Designing an antibody Fv against a cyclin-dependent kinases regulatory subunit

The target is a eukaryotic cyclin-dependent kinases regulatory subunit, possibly one domain of it.

Target sequence: MSQIQYSEKYFDDVYEYRHVKLPPEIAKLLPKNRLLTENEWRALGVQQSRGWVHYAIHRPEPHIMLFRRQLSSQQINQQHQTLGHAQQVQAAPSQPVN

Starting antibody, with VH and VL each numbered sequentially from its own first residue: VH: DVQLQESGPSLVKPSQTLSLTCSVTGDSVTSDDWSWIRKFPGNRLEYMGYVHDSGGTNYNPSLKSRISITRDTSKNQYYLDLNSVTTEDTATYYCANGSLKYWGQGTLVTVSA VL: DIVLTQSPATLSVTPGNSVSLSCRASQSVSFVLHWYQQKSHESPRLLIKAIALKVSGIPSRFSGSGSGTDFTLSINSVETEDFGMYFCQQSLTDNPTFGGGTKLEIK

Predicted structure:
């Protein structure tokens, strides 16, 4: 049976991001045009650490959930020092980044 | 496979503290949320609270003044302390993971003078 | 607290017949409604999560449906091992609550 798929992380100066692809049997439970709370997406079986927020809906593929989490001070310092070597985005993505 | 086992006294006197241990094998106590649930005589279930994978806690408001859930990562255990018990706290106590998929066998605790 | 009301309290059925168990919430629980079975002298067993997502190993005769405040657990062609208690549970809020249960017994 299809499994929940988790993307690699991508970053801007404030947030880390990830997208999560839901299999069809889980995706049909998603409410239309509404972001899920942590308790809601955990109930679907999405497993990830605390702090992730379902921040956007990808309209063409609504079974793909877009998540972000604020970077820690340590992560911000590490990004500042790497100066363009990590995968970064210019603004909060409205679609999955590959 | 994840296994949970409750341990502790089966008899506690009123006004004392009920203290239970849940031993976890097959997973780390830092990799899930860990819960306590109790079942009263008459088959009523009550969710008591949990400790987060990050170490924070969340308690049933009806118990919040009396309950403490803690963990010991070196022993891979987590604990229930329920203060100032009365006969109304007589129940079977279960430990379980956060999704309530894995449960211990349960331990009956009787509160009696 | 979100109150979950299960009905009926006791349901008597002849094996082979089908049944439906009701769970009603005092306010919407979205899709965050789960079903458990508990037989005598056993721990609760998770059957269905999130209204209708059957846990691995649960027989196909069990199914869940509903939305918002009204939920149903259906058992097609009840077998003798199905007798016992059934509980619904919400975990939408940080104070999860259980229904009062339905006892499924042989007629």
């Amino acid at each position: 049976m299809s499994q929940i798929q988790y993307s690699e992380k991508y970053f801007d100066d404030v947030y880390e991001y990830r997208h999560v692809k839901l299999p069809p049997e889980i995706a049909k439970l998603l409410p239309k045009n509404r972001l899920l709370t942590e308790n809601e997406w955990r109930a679907l079986g999405v497993q990830q650490s605390r702090g992730w927020v379902h921040y956007a809906i990808h309209r063409p593929e609504p079974h793909i959930m877009l998540f972000r989490r604020q970077l820690s001070s340590q992560q911000i310092n590490q990004q500042h020092q790497t100066l363009g070597h990590a995968q970064q985005v210019q603004a909060a993505p409205s679609q999955p980044v590959n | 496979d994840v296994q949970l086992q409750e341990s502790g006294p089966s008899l506690v006197k009123p006004s004392q503290t009920l203290s239970l241990t849940c031993s976890v094998t097959g997973d780390s106590v830092t990799s899930d949320d860990w819960s306590w649930i109790r079942k009263f005589p008459g088959n009523r279930l009550e969710y008591m609270g949990y400790v987060h994978d990050s170490g924070g806690t969340n308690y049933n408001p009806s118990l919040k003044s009396r309950i403490s859930i803690t963990r010991d990562t070196s022993k891979n255990q987590y604990y229930l302390d329920l203060n100032s018990v009365t006969t109304e706290d007589t129940a079977t106590y279960y430990c379980a993971n956060g999704s309530l998929k894995y449960w211990g066998q349960g331990t009956l605790v009787t509160v009696s003078a | 607290d979100i109150v979950l009301t299960q009905s009926p309290a006791t349901l008597s059925v002849t094996p082979g017949n089908s049944v439906s168990l009701s769970c009603r919430a005092s306010q919407s629980v979205s899709f965050v409604l789960h079903w458990y079975q508990q037989k005598s002298h056993e721990s609760p067993r998770l059957l269905i999560k999130a209204i209708a997502l059957k846990v691995s190993g649960i027989p196909s005769r069990f199914s869940g449906s509903g939305s918002g405040t009204d939920f149903t657990l259906s058992i097609n062609s009840v077998e003798t091992e199905d007798f016992g208690m059934y509980f619904c549970q919400q975990s939408l809020t940080d104070n999860p609550t259980f229904g009062g249960g339905t006892k499924l017994e042989i007629k």

The structures and binding outcomes described here all come from a structure prediction model, not from measurement.

The first step takes the starting antibody as the parent sequence and makes one mutation in CDR-L1, VL S30T. With S30T, binding is predicted to hold steady, and the parent stays as it was. Ser30 hydrogen-bonds to the target's Arg34 and Glu40; Thr30 keeps only the bond to Glu40. Over in VH, the salt bridge from Asp53 to the target's Arg50 also disappears from the model. Threonine still carries a hydroxyl, which probably explains why the Glu40 bond survives. The contacts don't show what offsets the losses.

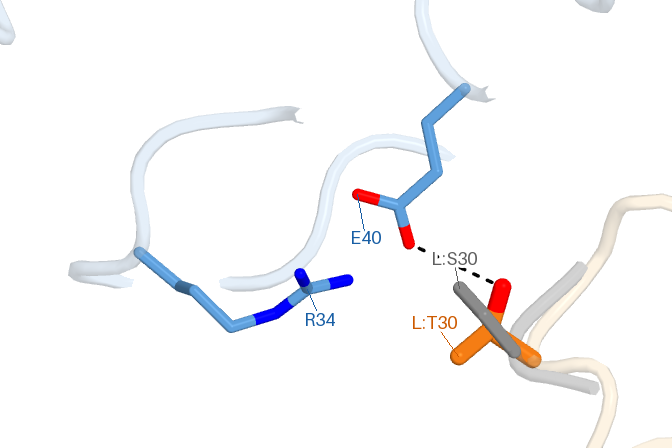
Close-up of VL S30T with the target's Arg34 and Glu40; the old side chain is gray, the new one orange and the target's residues blue. These views use one predicted model apiece and draw its polar contacts as dashes; the text follows the consensus of the predictions, so the two can differ.

The second step combines three mutations: VH D33S in CDR-H1, VL K49T in the framework and VL T93S in CDR-L3. Given these three, the variant is expected to fall far short of the parent sequence, which is kept. In the parent, VH Asp33 forms a salt bridge with the target's Arg50, while VL Lys49 only grazes Ala43 and Gly45, and VL Thr93 only grazes Asn39. The model finds no trustworthy placement for the variant, so there are no new contacts to read. Serine has no charge to offer Arg50, which may contribute, but the three changes can't be separated here.

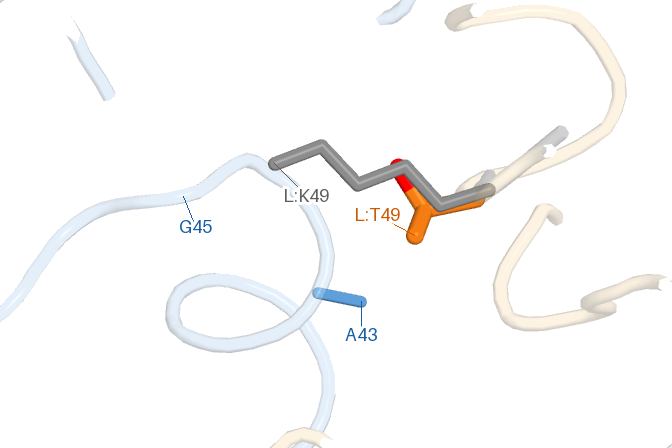
Close-up of VL K49T with the target's Ala43 and Gly45.

The third step changes VH position 33 alone, with D33G. This variant is predicted to associate less readily with the target than the parent does, and it is set aside. Asp33's salt bridge to Arg50 is gone, and Gly33 makes no lasting contact of its own. VH His52 picks up a hydrogen bond to Arg50, but VH Asp53 loses its salt bridge there. Glycine has no side chain, so the likely cause is the loss of negative charge facing a positively charged arginine.

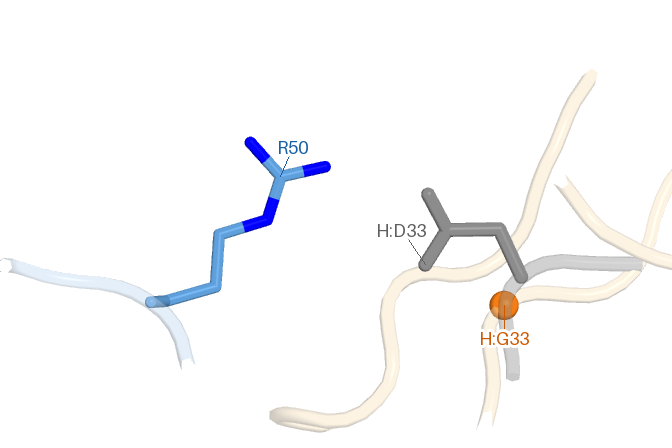
Close-up of VH D33G with the target's Arg50.

The fourth step pairs VH D33L with VL K49L. With D33L and K49L, binding is predicted to weaken severely, and the parent sequence carries on. Asp33 again gives up its salt bridge to Arg50, and Lys49 its light touch on Ala43 and Gly45. The model cannot place this variant with confidence either. Leucine is uncharged and greasy, a poor partner for Arg50, though the share owed to K49L remains unknown.

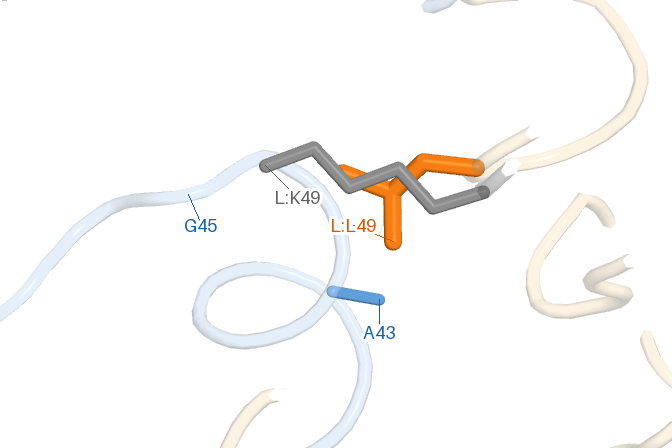
Close-up of VL K49L with the target's Ala43 and Gly45.

The fifth step moves to CDR-L2 with a single mutation, VL L53K. Given L53K, the variant is expected to fall far short of the parent sequence, which stays in place. Leu53 packs against the target's Ile26 and Leu29, two greasy side chains. Once lysine replaces it, the predicted complex is too uncertain to interpret. A plausible reason is that a charged side chain is badly suited to a hydrophobic patch.

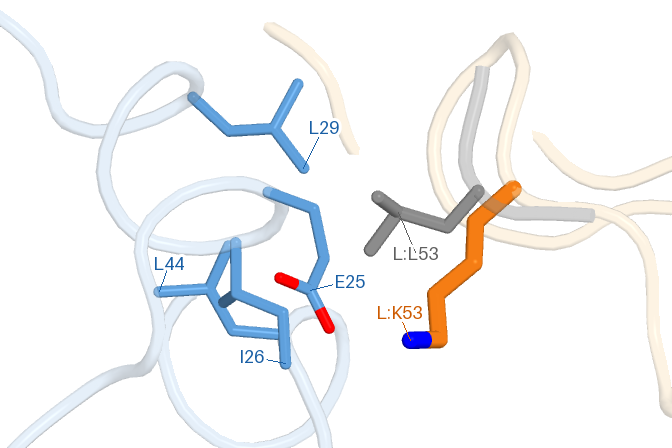
Close-up of VL L53K with the target's Glu25, Ile26, Leu29 and Leu44.

The sixth step makes one mutation in CDR-L3, VL L92Y. This variant is predicted to associate more readily with the target than the parent does, so L92Y is carried forward. The listed contacts don't explain the gain: both Leu92 and Tyr92 hydrogen-bond to Asn39 through their own backbone, and both pack on Glu40. Tyrosine's larger aromatic side chain may simply cover Glu40 better.

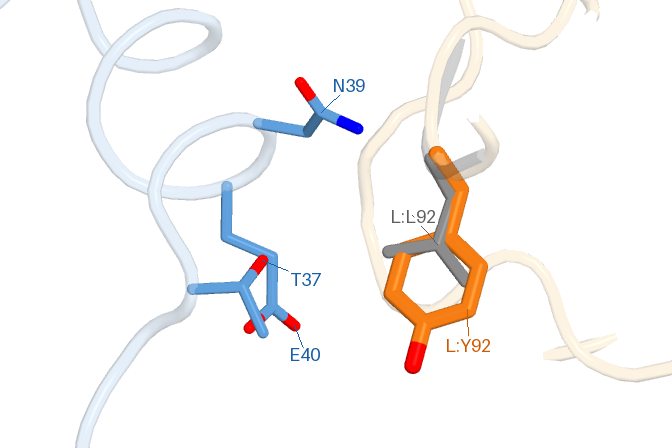
Close-up of VL L92Y with the target's Thr37, Asn39 and Glu40.

The seventh step returns to the same residue with VL Y92Q. With Y92Q, binding is predicted to weaken, and Tyr92 is retained. Gln92 keeps the backbone hydrogen bond to Asn39 but no longer packs on Glu40. Since the backbone bond is unchanged, the lost packing is the likelier cause: glutamine lacks the broad ring that tyrosine lays against Glu40.

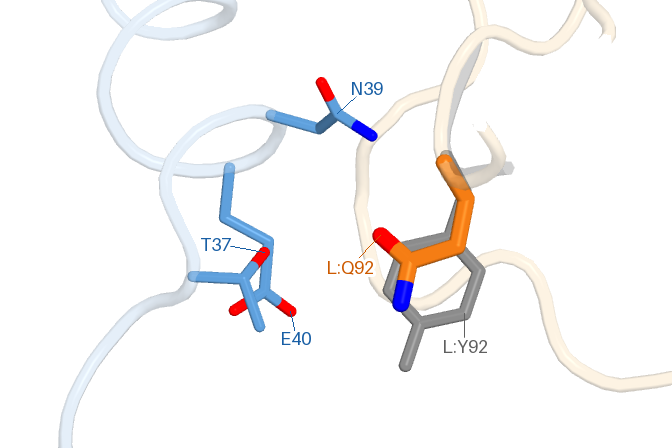
Close-up of VL Y92Q with the target's Thr37, Asn39 and Glu40.

The eighth step goes to CDR-H2 with VH H52D. Given H52D, the variant is expected to roughly equal the parent sequence, which is not replaced. In this parent, His52 both hydrogen-bonds to and packs on Arg50; Asp52 keeps the packing and loses the hydrogen bond. Aspartate's negative charge near arginine may make up for that, although the model shows no salt bridge from it.

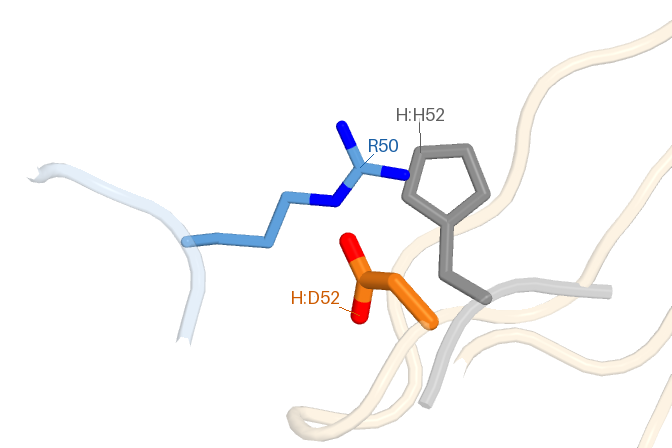
Close-up of VH H52D with the target's Arg50.

The ninth step joins VH Y50M in CDR-H2 to VL V32I in CDR-L1. This variant is predicted to associate far less readily with the target than the parent does, and neither mutation is kept. VH Tyr50 only brushes Arg50, whereas VL Val32 packs on the target's Glu40 and Ala43. No reliable arrangement emerges for the variant. Isoleucine is bulkier than valine and might crowd its neighbors, but nothing here separates its effect from that of methionine.

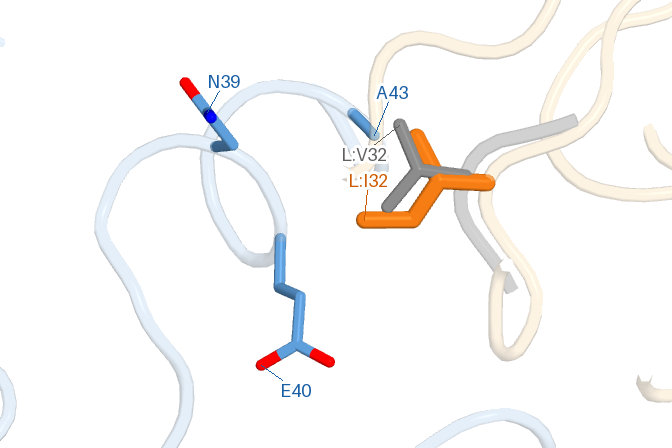
Close-up of VL V32I with the target's Asn39, Glu40 and Ala43.

The tenth step alters two neighbors in CDR-L1, VL F31W and VL V32I. With F31W and V32I, binding is predicted to weaken severely, and the parent is unchanged. Phe31 packs on the target's Leu36, Glu40 and Leu44, next to Val32's contacts with Glu40 and Ala43. The model gives no dependable pose once both are altered. Both new side chains are larger, so crowding is a reasonable guess, with the blame unassigned.

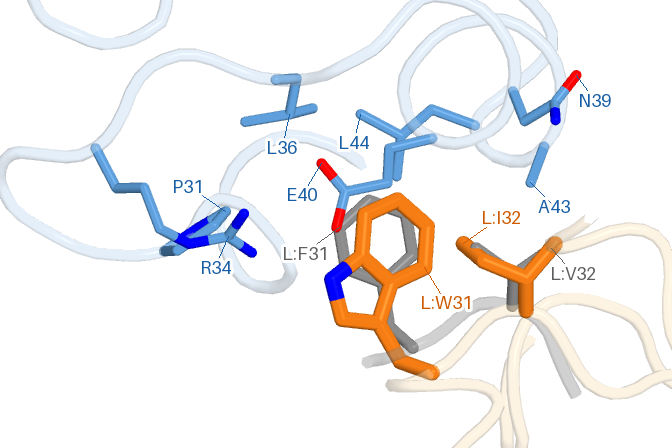
Close-up of VL F31W and V32I with the target's Pro31, Arg34, Leu36, Asn39, Glu40, Ala43 and Leu44.

The eleventh step is the single mutation VH D53E in CDR-H2. Given D53E, the variant is expected to perform about as well as the parent sequence, and Asp53 stays. Asp53 makes a salt bridge with Arg50. Glu53 instead packs on the target's Ser49 and hydrogen-bonds to the backbone of Arg50. The negative charge is conserved and one set of contacts replaces another, which fits the small effect.

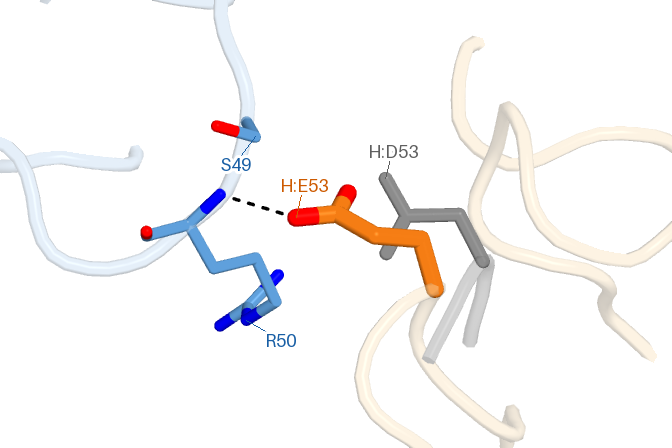
Close-up of VH D53E with the target's Ser49 and Arg50.

The twelfth step puts two aromatic residues into VL, V32Y and K49F. This variant is predicted to associate far less readily with the target than the parent does, and it is dropped. Val32 packs on Glu40 and Ala43, while Lys49 lightly touches Ala43, Leu44 and Gly45. Confidence in the variant's placement collapses, leaving no contacts to compare. Tyrosine is much larger than valine and may not fit, but K49F could be equally responsible.

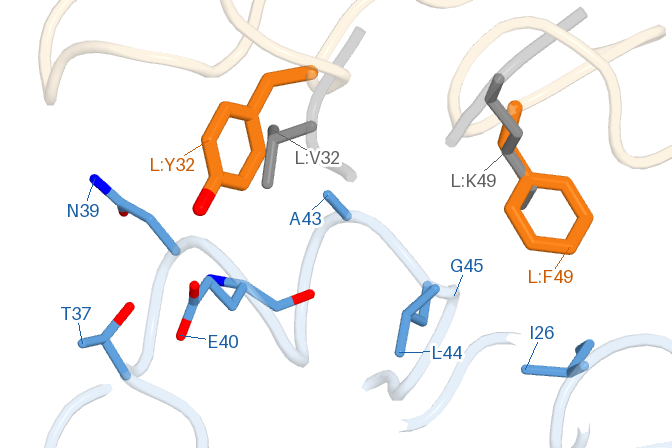
Close-up of VL V32Y and K49F with the target's Ile26, Thr37, Asn39, Glu40, Ala43, Leu44 and Gly45.

The thirteenth step changes three VL residues, one in each CDR: F31Y, L53Y and D94N. With these three together, binding is predicted to weaken severely, and none is carried forward. Phe31 packs on Leu36, Glu40 and Leu44, Leu53 packs on Ile26 and Leu29, and Asp94 hydrogen-bonds to Asn39. The model cannot settle on a pose for the variant. The first two mutations add a polar hydroxyl at greasy contacts and the third removes a charge; which matters most is open.

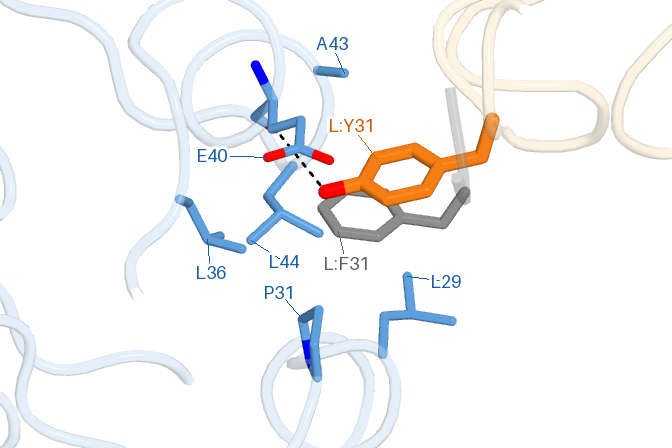
Close-up of VL F31Y with the target's Leu29, Pro31, Leu36, Glu40, Ala43 and Leu44.

The fourteenth step combines VL V32T in CDR-L1 with VL I51M in CDR-L2. Given V32T and I51M, the variant is expected to surpass the parent sequence, and both mutations are carried forward. Thr32 packs on Glu40 and Ala43 just as Val32 does, and Met51 now grazes Leu29, where Ile51 has no lasting contact. Around them, VL His34 packs on Ala43, and VL Ala50 and Leu53 pack on Leu44. Threonine is close to valine in size, which may be why its contacts persist. The added packing fits the gain, but the two mutations share the credit.

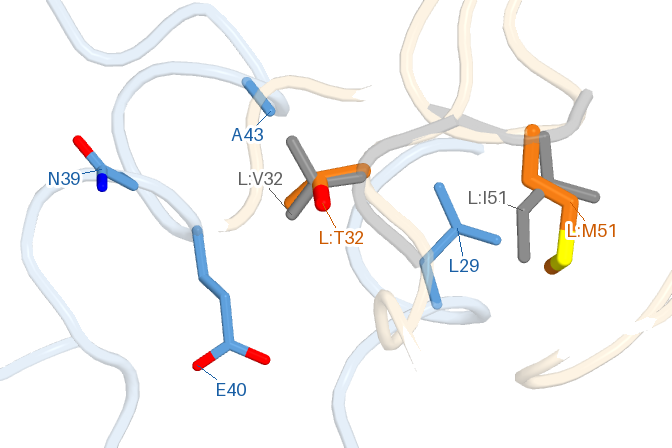
Close-up of VL V32T and I51M with the target's Leu29, Asn39, Glu40 and Ala43.

The fifteenth step brings together VH H52S, VL S30T and VL A52S. This variant is predicted to associate more readily with the target than the parent does, and all three mutations are carried forward. VH Ser52 merely skims Arg50, where His52 packs on it. VL Thr30 keeps the hydrogen bond to Glu40 but not Ser30's packing there, and VL Ser52 lightly touches Leu29. Meanwhile VH Tyr50 now packs on and hydrogen-bonds to Arg50. The smaller Ser52 may leave Tyr50 more room, though no single mutation can be credited.

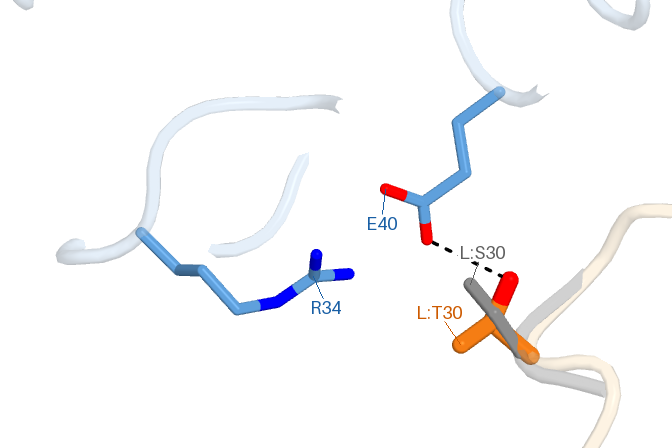
Close-up of VL S30T with the target's Arg34 and Glu40.

The sixteenth step trims two VL side chains, T32S and L53V. With T32S and L53V, binding is predicted to weaken, and the parent keeps Thr32 and Leu53. Ser32 only skims Asn39, Glu40 and Ala43, where Thr32 packs on the last two. Val53 holds on to Ile26 but loses Leu29 and Leu44. Both replacements are smaller, so reduced packing is the likely reason, in proportions that can't be told.

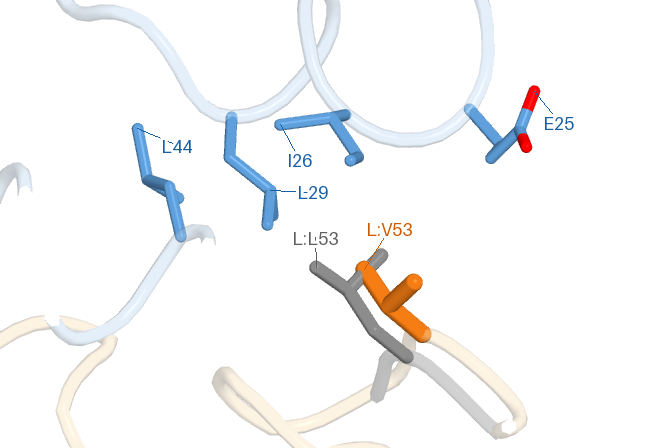
Close-up of VL L53V with the target's Glu25, Ile26, Leu29 and Leu44.

The seventeenth step is VL S52R in CDR-L2. Given S52R, the variant is expected to match the parent sequence closely, and Ser52 remains. Arg52 packs on Leu29, which Ser52 only grazes, but VL Ala50 no longer packs on Leu44. One contact gained against one lost fits the even result.

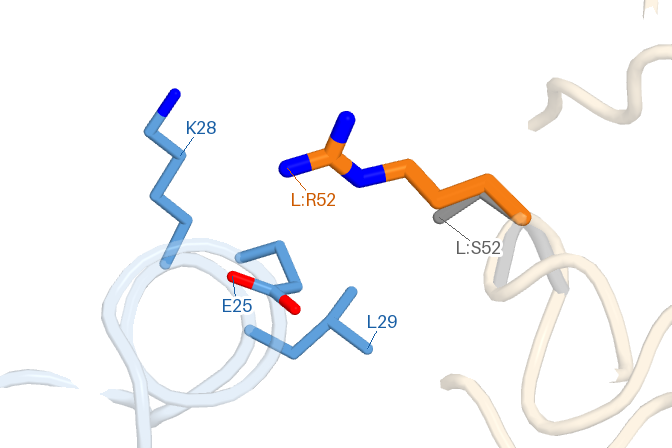
Close-up of VL S52R with the target's Glu25, Lys28 and Leu29.

The best design is therefore the parent sequence left by the fifteenth step. It carries VH H52S and VL S30T, V32T, I51M, A52S and L92Y, and is predicted to bind far better than the starting antibody.

Final sequence, VH and VL: VH: DVQLQESGPSLVKPSQTLSLTCSVTGDSVTSDDWSWIRKFPGNRLEYMGYVSDSGGTNYNPSLKSRISITRDTSKNQYYLDLNSVTTEDTATYYCANGSLKYWGQGTLVTVSA VL: DIVLTQSPATLSVTPGNSVSLSCRASQSVTFTLHWYQQKSHESPRLLIKAMSLKVSGIPSRFSGSGSGTDFTLSINSVETEDFGMYFCQQSYTDNPTFGGGTKLEIK

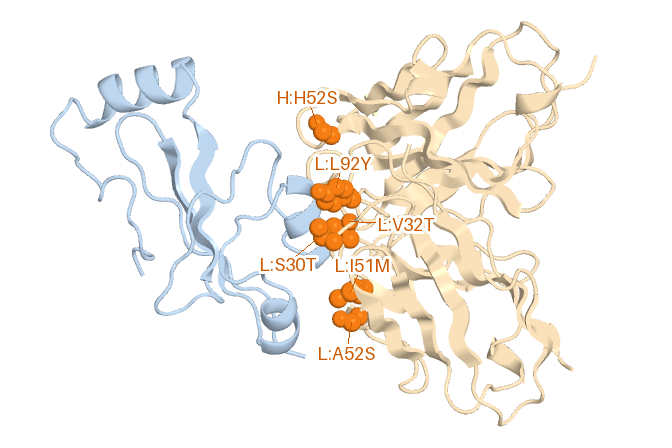
The whole final complex, with the target pale blue, the binder pale orange and the side chains that differ from the start shown as orange spheres.

Taken together, the predictions favor a binder that meets two kinds of surface. Around the target's Arg50, VH wants negative charge at position 33: losing Asp33 alone weakens predicted binding, and both combinations that replace it fare far worse. VH Tyr50 adds packing and a hydrogen bond in the final model. Positions 52 and 53 of VH are more forgiving, since H52D and D53E each change little.

Against Ile26, Leu29 and Leu44, VL position 53 wants a greasy side chain of leucine's size. Lysine there is strongly disfavored, and valine and tyrosine appear only in weaker combinations. Phe31 of VL is best left alone, with the caution that its replacements were never tried singly. At VL position 32, valine and threonine both work, while isoleucine, tyrosine and serine occur only in losing combinations. Near Asn39 and Glu40, VL position 92 favors tyrosine over leucine, and then over glutamine. VL position 30 accepts serine or threonine, either of which can hydrogen-bond to Glu40. Above all, the predictions advise against removing the charge that faces Arg50 or placing one on the greasy patch under VL Leu53.